The target is a nuclear transport factor 2 family protein from a Chloroflexota bacterium: MPIDEQELIDLQNDWMDAWQRQDRARLEVILAPEFTLTSARTDQLVDRAEWLRLLDAVKAESFAYSEFRIDVFGDAAVVRSRLTQVATVGDQRWDATFALTDVWIRRHGRWQVVARHSSNPPSQAFTD

The starting binder is a nanobody, numbered sequentially along its chain: QVQLQESGGGLVQPGGSLRLSCAASGRTYGLFAEGWFRQAPGKGREFVASIDLRDGKTDYTDSVKGRFTISRDNAKNTMYLQMNNLKPEDTATYYCARIFLLFGDTRTDGPTHWGQGTQVTVSS

In silico complex, binder last:
């Protein structure tokens, strides 16, 4: 596996691990200042500050990545993956798999993520 | 944390109108919507309407389009459902909900916080 691809996989996992630990300082290193997110549920851009505020609302219990595809274009990369995540907000718990596209940029010798798109999980019911 | 309280339910004749209110406590985050769901006796809870807390975009189930209007007063942290031309099939307990937008489906498993419900009865 190319060195850049392995580094990007490690960063993908470090991102979610830092999210789970609520490590805001580490998240601020991984997320580019320009970071935005979209999903199939909302087409409005979620900026970095809004995404970081979700640490107050979302309890991430576990995660696992699979099916990595990484395309490196010099100092830019597109990382596609699936993420299975167990998370709780209020009275609702999700155990779901998302298809992700993440865009990374290398600046000053380090990769930072600048965009995430998350597709909806397949139509599956939560158990009552 | 987040608490939701409905009011405004009651008994009304067919063709009548009611306005439901949902007072929310707690801070509003831009990755949530608020909505109305209803449950008729012997049936599951079904989506009625929602309003996105960032941009005010609304969504309605087909059976209420043109008759129901969802709105929000952000200064009062209160959501409303104006129900016009009410029909017997609108009879249900109405629940307000806060809906997380990044996981789940807004109409089904996105709701994360629920009110206690208010009864609407449309009786001929």
């Amino acid at each position: 596996m190319p060195i850049d691809e392995q580094e990007l996989i490690d960063l993908q996992n470090d991102w979610m691990d830092a999210w789970q630990r609520q490590d805001r300082a580490r998240l601020e290193v991984i997320l580019a200042p320009e970071f935005t997110l979209t999903s199939a549920r909302t087409d409005q851009l979620v900026d970095r500050a809004e995404w970081l505020r979700l640490l107050d609302a979302v309890k991430a219990e576990s995660f696992a990545y699979s099916e990595f595809r990484i395309d490196v274009f010099g100092d830019a990369a597109v990382v596609r993956s699936r993420l299975t995540q167990v998370a709780t907000v209020g009275d609702q718990r999700w155990d779901a798999t998302f298809a992700l596209t993440d865009v990374w940029i290398r600046r000053h010798g380090r990769w930072q993520v600048v965009a995430r798109h998350s597709s909806n999980p397949p139509s599956q019911a939560f158990t009552d | 944390q987040v608490q939701l309280q409905e009011s405004g339910g009651g008994l009304v004749q067919p063709g009548g109108s009611l306005r439901l209110s949902c007072a929310a406590s707690g801070r509003t985050y831009g990755l949530f919507a608020e909505g109305w769901f209803r449950q008729a006796p012997g049936k599951g809870r079904e989506f009625v309407a929602s309003i996105d807390l960032r941009d005010g975009k609304t969504d309605y189930t087909d059976s209420v389009k043109g008759r129901f209007t969802i709105s929000r007063d952000n200064a009062k942290n209160t959501m409303y459902l104006q129900m016009n031309n009410l029909k017997p099939e609108d009879t249900a307990t109405y629940y307000c909900a806060r809906i997380f937008l990044l996981f789940g489906d807004t109409r089904t498993d996105g709701p994360t916080h629920w009110g206690q419900g208010t009864q609407v009865t449309v009786s001929s």

All structures and outcomes here are predicted rather than measured, and real binding may differ.

The binder's D109 hydrogen-bonds through its backbone to target Q92 and W94. Does D109->E make the binder stick better?

No, predicted binding is worse, and the starting design remains the template. The mutant has no reliable pose. Since the original bonds use the backbone, the shorter aspartate may help by shaping its loop, CDR3.

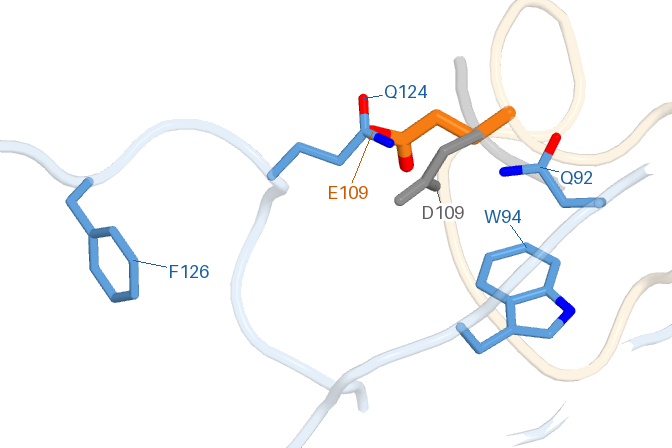
D109->E near target Q92, W94, Q124 and F126, with the old side chain gray, the new one orange and target residues blue. The close-ups each come from a single predicted structure, whose polar contacts are dashed; a bond that most other predictions lack is treated as absent in the text.

In the binder's CDR2, R54 hydrogen-bonds to target Q44 and L45 and forms a salt bridge with E50. In CDR3, T112 rests against target V89, Q92 and W94 and shares a backbone bond with D91. Is R54->H with T112->M beneficial, detrimental or neutral?

Strongly detrimental, in the prediction. No dependable complex emerges. Histidine may fall short of E50, or methionine may crowd threonine's niche.

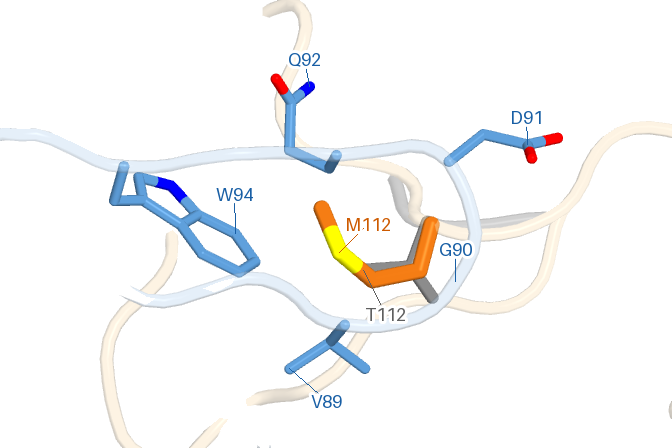
T112->M laid onto the template's pose, beside target V89, D91, Q92 and W94.

The backbone of G104, in CDR3, hydrogen-bonds to target R41. With G104->W, does the binder become less sticky?

Yes, it is predicted to be far less sticky, and its placement becomes uncertain. The loop may need a bend that only glycine makes easily.

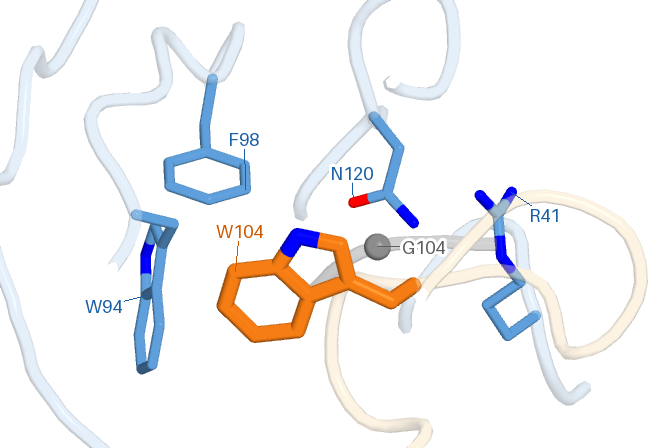
G104->W near target R41, W94, F98 and N120.

Binder R54 engages target Q44, L45 and E50, while CDR3's L101 only grazes target R41. Do R54->K and L101->F improve binding?

Yes, predicted binding improves greatly, and this mutant becomes the template. K54 keeps just the E50 salt bridge, and F101 lies against target T42. Binder D52 gains a hydrogen bond to target Q44 as binder D55 loses its packing there. The aromatic ring may cover more surface, or lysine may let CDR2 settle better, but neither change is tested alone.

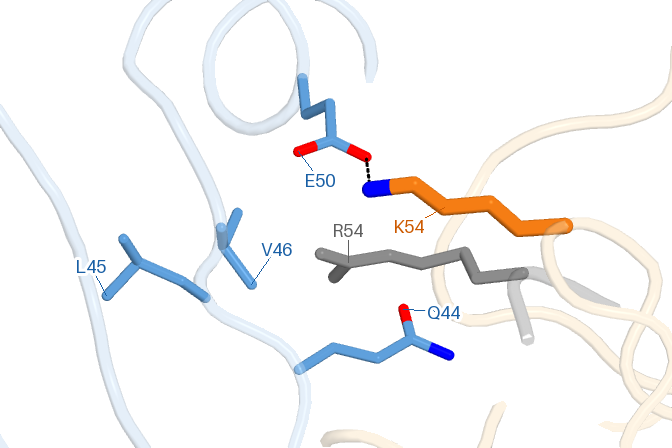
R54->K beside target Q44, L45, V46 and E50.

In CDR3, L102 brushes target L37, S39, R41 and L54, and G110 skims target W94. Is L102->Q with G110->L helpful, harmful or neutral?

Very harmful to computed binding, with no trustworthy pose. Glutamine may suit the partly greasy surroundings poorly, or leucine may hinder a turn that glycine allows.

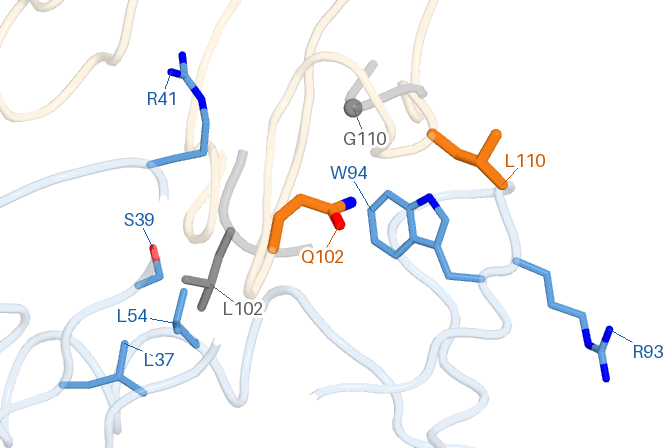
L102->Q and G110->L near target L37, S39, R41, L54 and W94.

CDR3's F103 nestles among target V58, A87, W94 and F98, and binder T112 meets target V89, D91, Q92 and W94. Do F103->L and T112->L weaken the grip?

Yes, the predicted grip is much weaker, and the binder finds no clear position. Both new side chains are hydrophobic, which suggests that shape matters at one or both sites.

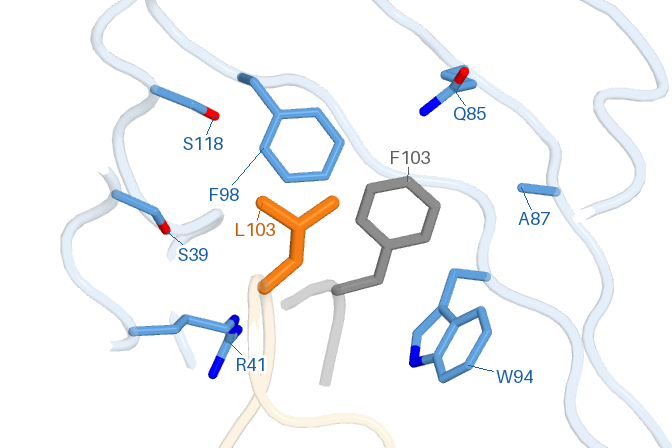
F103->L laid onto the template's pose, near target A87, W94 and F98.

In CDR3, D105 lightly contacts target R41, and the D109 backbone bonds to target Q92 and W94. Do D105->Q and D109->N make the binder stick better?

No, modelled binding gets worse. Q105 hydrogen-bonds to target Q92, N109 bonds to target Q92 and S123 but no longer W94, and both touch target F126. Binder L31 and K54 gain contacts, but the binder's D52, F100 and F101 part from target Q44, V58 and T42, respectively. The new contacts may not repay the lost packing.

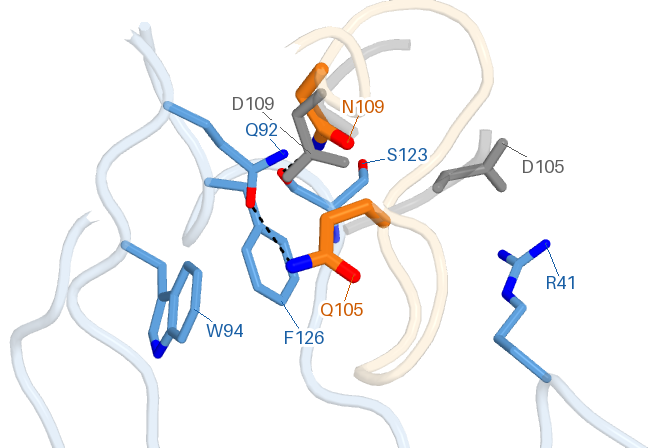
D109->N and D105->Q among target R41, Q92, W94, S123 and F126.

In the present template, binder G104 only skirts target R41 and W94. Which label fits G104->S: beneficial, detrimental or neutral?

Detrimental, by a wide predicted margin. Serine still grazes R41, and binder L102 gains a backbone bond to target S39. However, the binder's F100, F103 and D109 lose their respective contacts with target L54, A87 and W94. Even a small side chain seems to distort the loop.

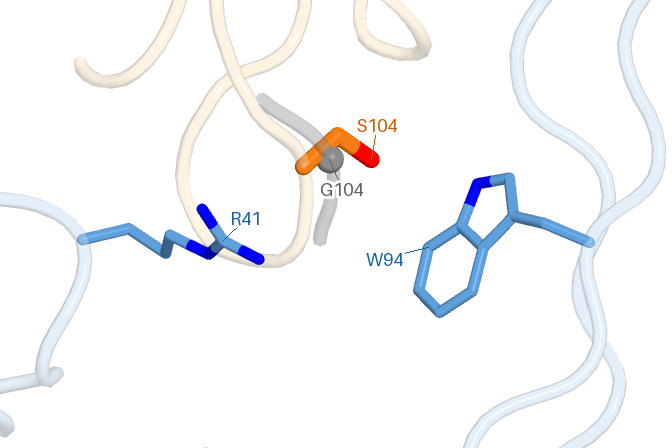
G104->S beside target R41 and W94.

Binder K54 pairs with target E50, and binder F103 occupies the patch around target W94 and F98. With K54->Y and F103->Q, is the binder less sticky?

Yes, much less so in the prediction. The pose is unresolved, but removing both a positive charge and a hydrophobic anchor could explain the drop.

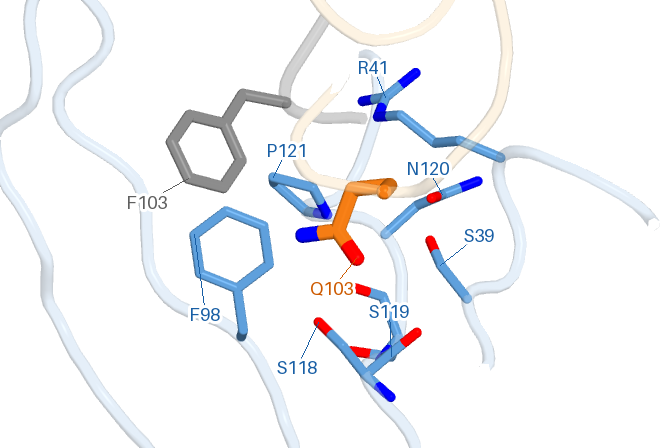
F103->Q laid onto the template's pose, near target S39, R41, F98 and N120.

Binder D105 has only a glancing contact with target R41. Does D105->I strengthen binding?

No, binding is expected to be far worse, and no convincing arrangement appears. Aspartate may support the loop's shape or offer a loose attraction to R41 that isoleucine cannot.

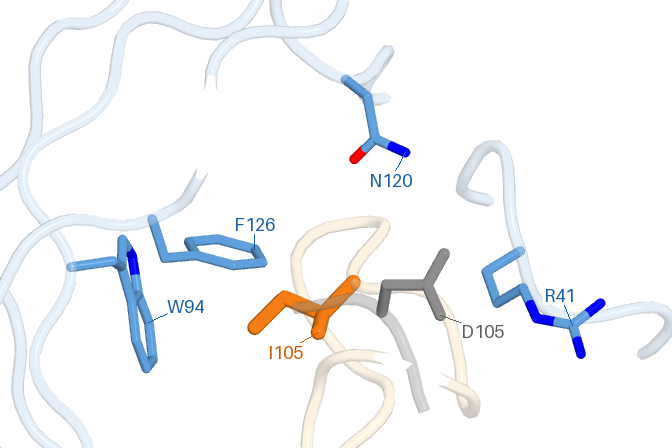
D105->I near target R41, W94, N120 and F126.

At that same binder position beside target R41, is D105->S a gain, a loss or neither?

A loss in predicted binding, though smaller than with isoleucine. Serine still brushes R41, and binder D55 no longer sits close to the like-charged target D43. That should help, so the contacts do not explain the result.

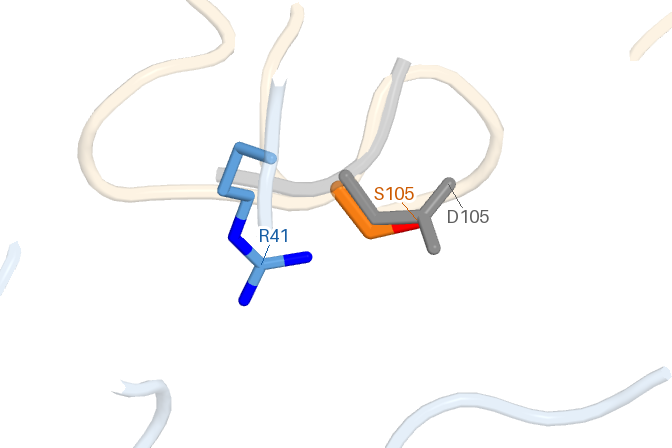
D105->S beside target R41.

Binder K54 forms its salt bridge with target E50, while binder L102 sits loosely by target L37, S39, R41 and L54. Do K54->R and L102->F loosen the hold?

Yes, the computed hold is far looser, with no settled pose. Arginine fits in the starting design, so suspicion falls on the bulkier F102, although that change is not isolated.

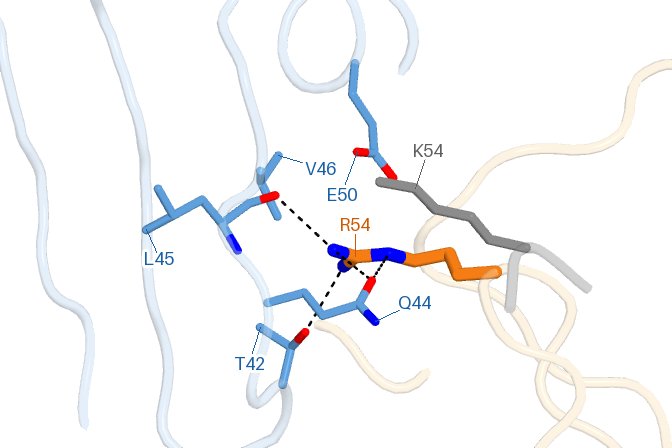
K54->R near target T42, Q44, L45, V46 and E50.

The ring of binder F103 reaches target V58, A87, W94 and F98. Does F103->L alone make the binder stick better?

No, predicted binding is much worse. Leucine retains only W94 and F98. Binder K54 adds packing against target E50, but the binder's D109 and P111 lose their backbone bonds to target Q92, and D109 also loses its bond to W94. The full ring probably both fills the patch and positions the rest of CDR3.

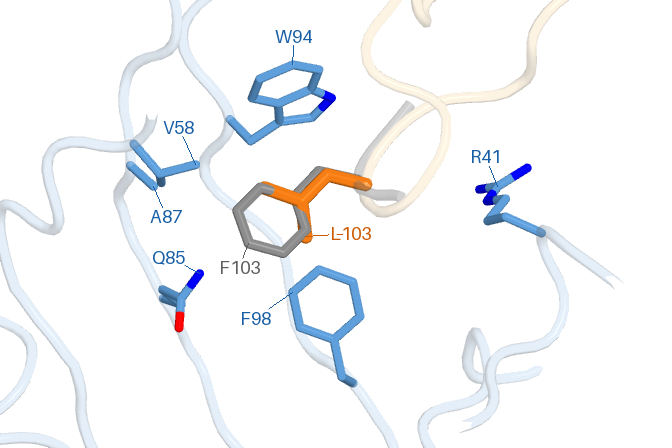
F103->L among target V58, A87, W94 and F98.

CDR1's R27 forms a salt bridge with target D56, and CDR2's D52 hydrogen-bonds to target Q44. Is R27->K with D52->S beneficial, detrimental or neutral?

Roughly neutral in the prediction, so the template stays. Neither new residue holds a lasting contact, but binder L31 now meets target E50, and binder K54 reaches target Q44 and the L45 backbone. These gains may offset the losses.

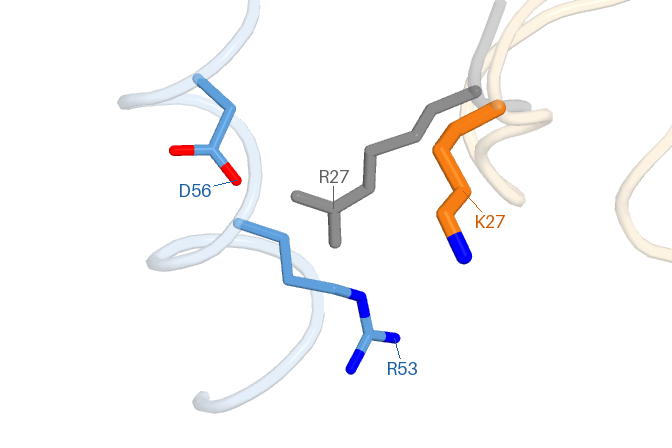
R27->K beside target R53 and D56.

CDR3's F100 presses against target L54, V58, V89 and W94, and binder T112 also leans on V89 and W94. With F100->Y and T112->K, does the binder become less sticky?

Yes, predicted stickiness falls sharply, and the binder cannot be placed reliably. Burying a hydroxyl or a charge against this hydrophobic surface is probably costly.

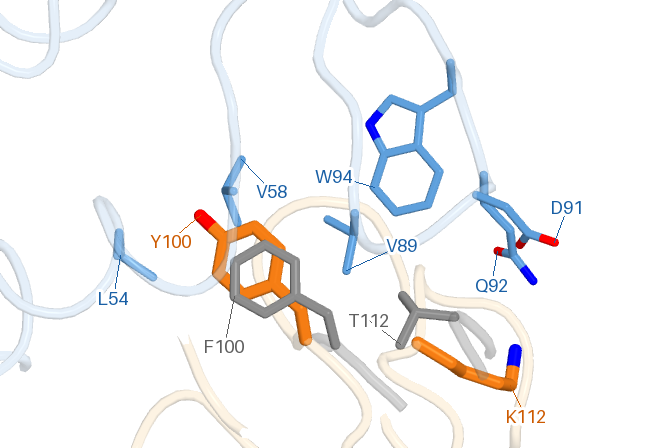
F100->Y and T112->K near target L54, V58, V89, D91, Q92 and W94.

CDR1's L31 lies on target V46 and L54, and binder F103 on target V58, A87, W94 and F98. Do L31->P and F103->Y improve binding?

No, modelled binding is far worse, and the pose is doubtful. Proline may kink CDR1, or tyrosine's hydroxyl may not fit the nonpolar patch.

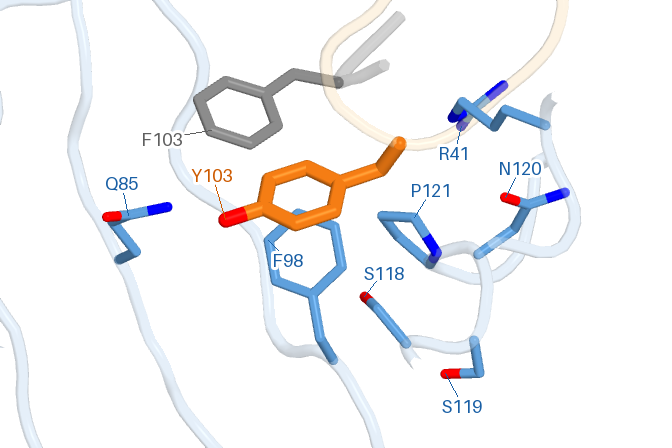
F103->Y laid onto the template's pose, near target R41, Q85, F98 and N120.

H113, at the end of CDR3, rests on target G90. Is H113->N helpful, harmful or neutral?

Helpful: predicted binding improves, and this mutant becomes the template. Asparagine only brushes target G90 and D91, so added contacts do not explain the gain. A smaller polar side chain may sit more comfortably beside this target loop.

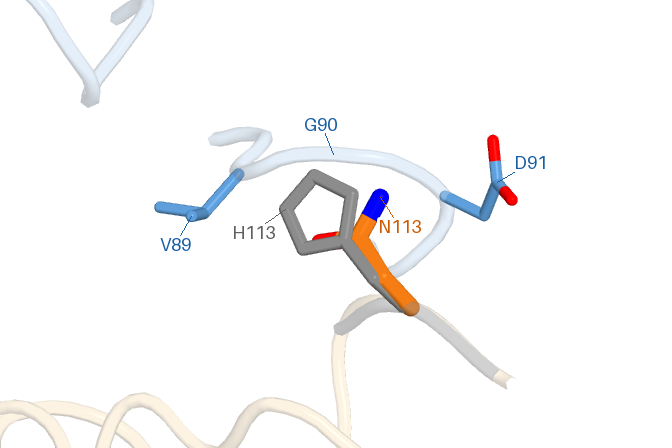
H113->N beside target V89, G90 and D91.

Binder G104 makes only faint contact with target R41 and W94. Does G104->K make the binder less sticky?

Yes, far less sticky by prediction. Lysine lies against W94, and binder L102 engages target L37 and S39. However, binder F100 leaves target L54, and binder F103 leaves target V58 and A87. Replacing glycine again appears to unseat the aromatic anchors.

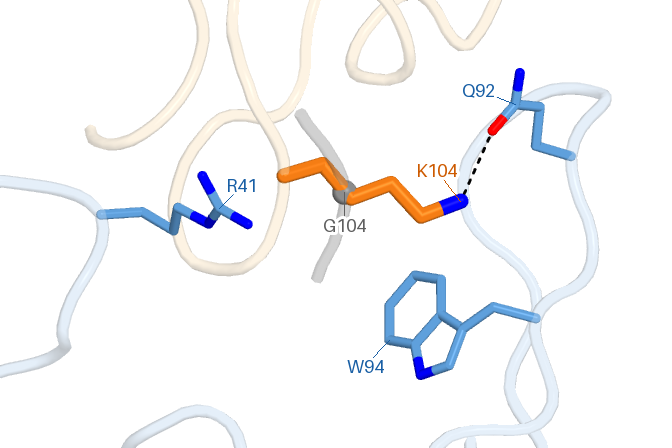
G104->K near target R41, Q92 and W94.

The best design overall carries R54->K, L101->F and H113->N and is predicted to bind far better than the start, with a confidently modelled interface: QVQLQESGGGLVQPGGSLRLSCAASGRTYGLFAEGWFRQAPGKGREFVASIDLKDGKTDYTDSVKGRFTISRDNAKNTMYLQMNNLKPEDTATYYCARIFFLFGDTRTDGPTNWGQGTQVTVSS

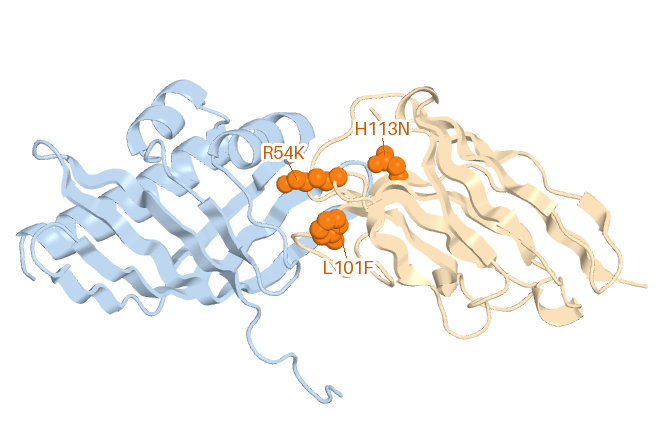
The final complex, with the target pale blue, the binder pale orange and the changed side chains as orange spheres.

What does this target want from a binder?

The predictions favor phenylalanines at binder positions 100 and 103, covering the hydrophobic surface of target L54, V58, A87, V89, W94 and F98, with binder L31 and F32 alongside. They also favor keeping CDR3's shape, with glycine at 104, aspartates at 105 and 109, and backbone bonds from D109, P111 and T112 to target D91, Q92 and W94. Asparagine is preferred to histidine at binder position 113. Binder K54 and F101 are favored as a pair, facing target E50 and T42, while the polar contacts of binder R27 and D52 look replaceable.

The predictions argue against adding a side chain at binder position 104, shrinking F103, or trading aromatic packing for peripheral contacts. The binder's L31, F100, L102 and T112 also seem best kept, though their replacements are seen only alongside other changes.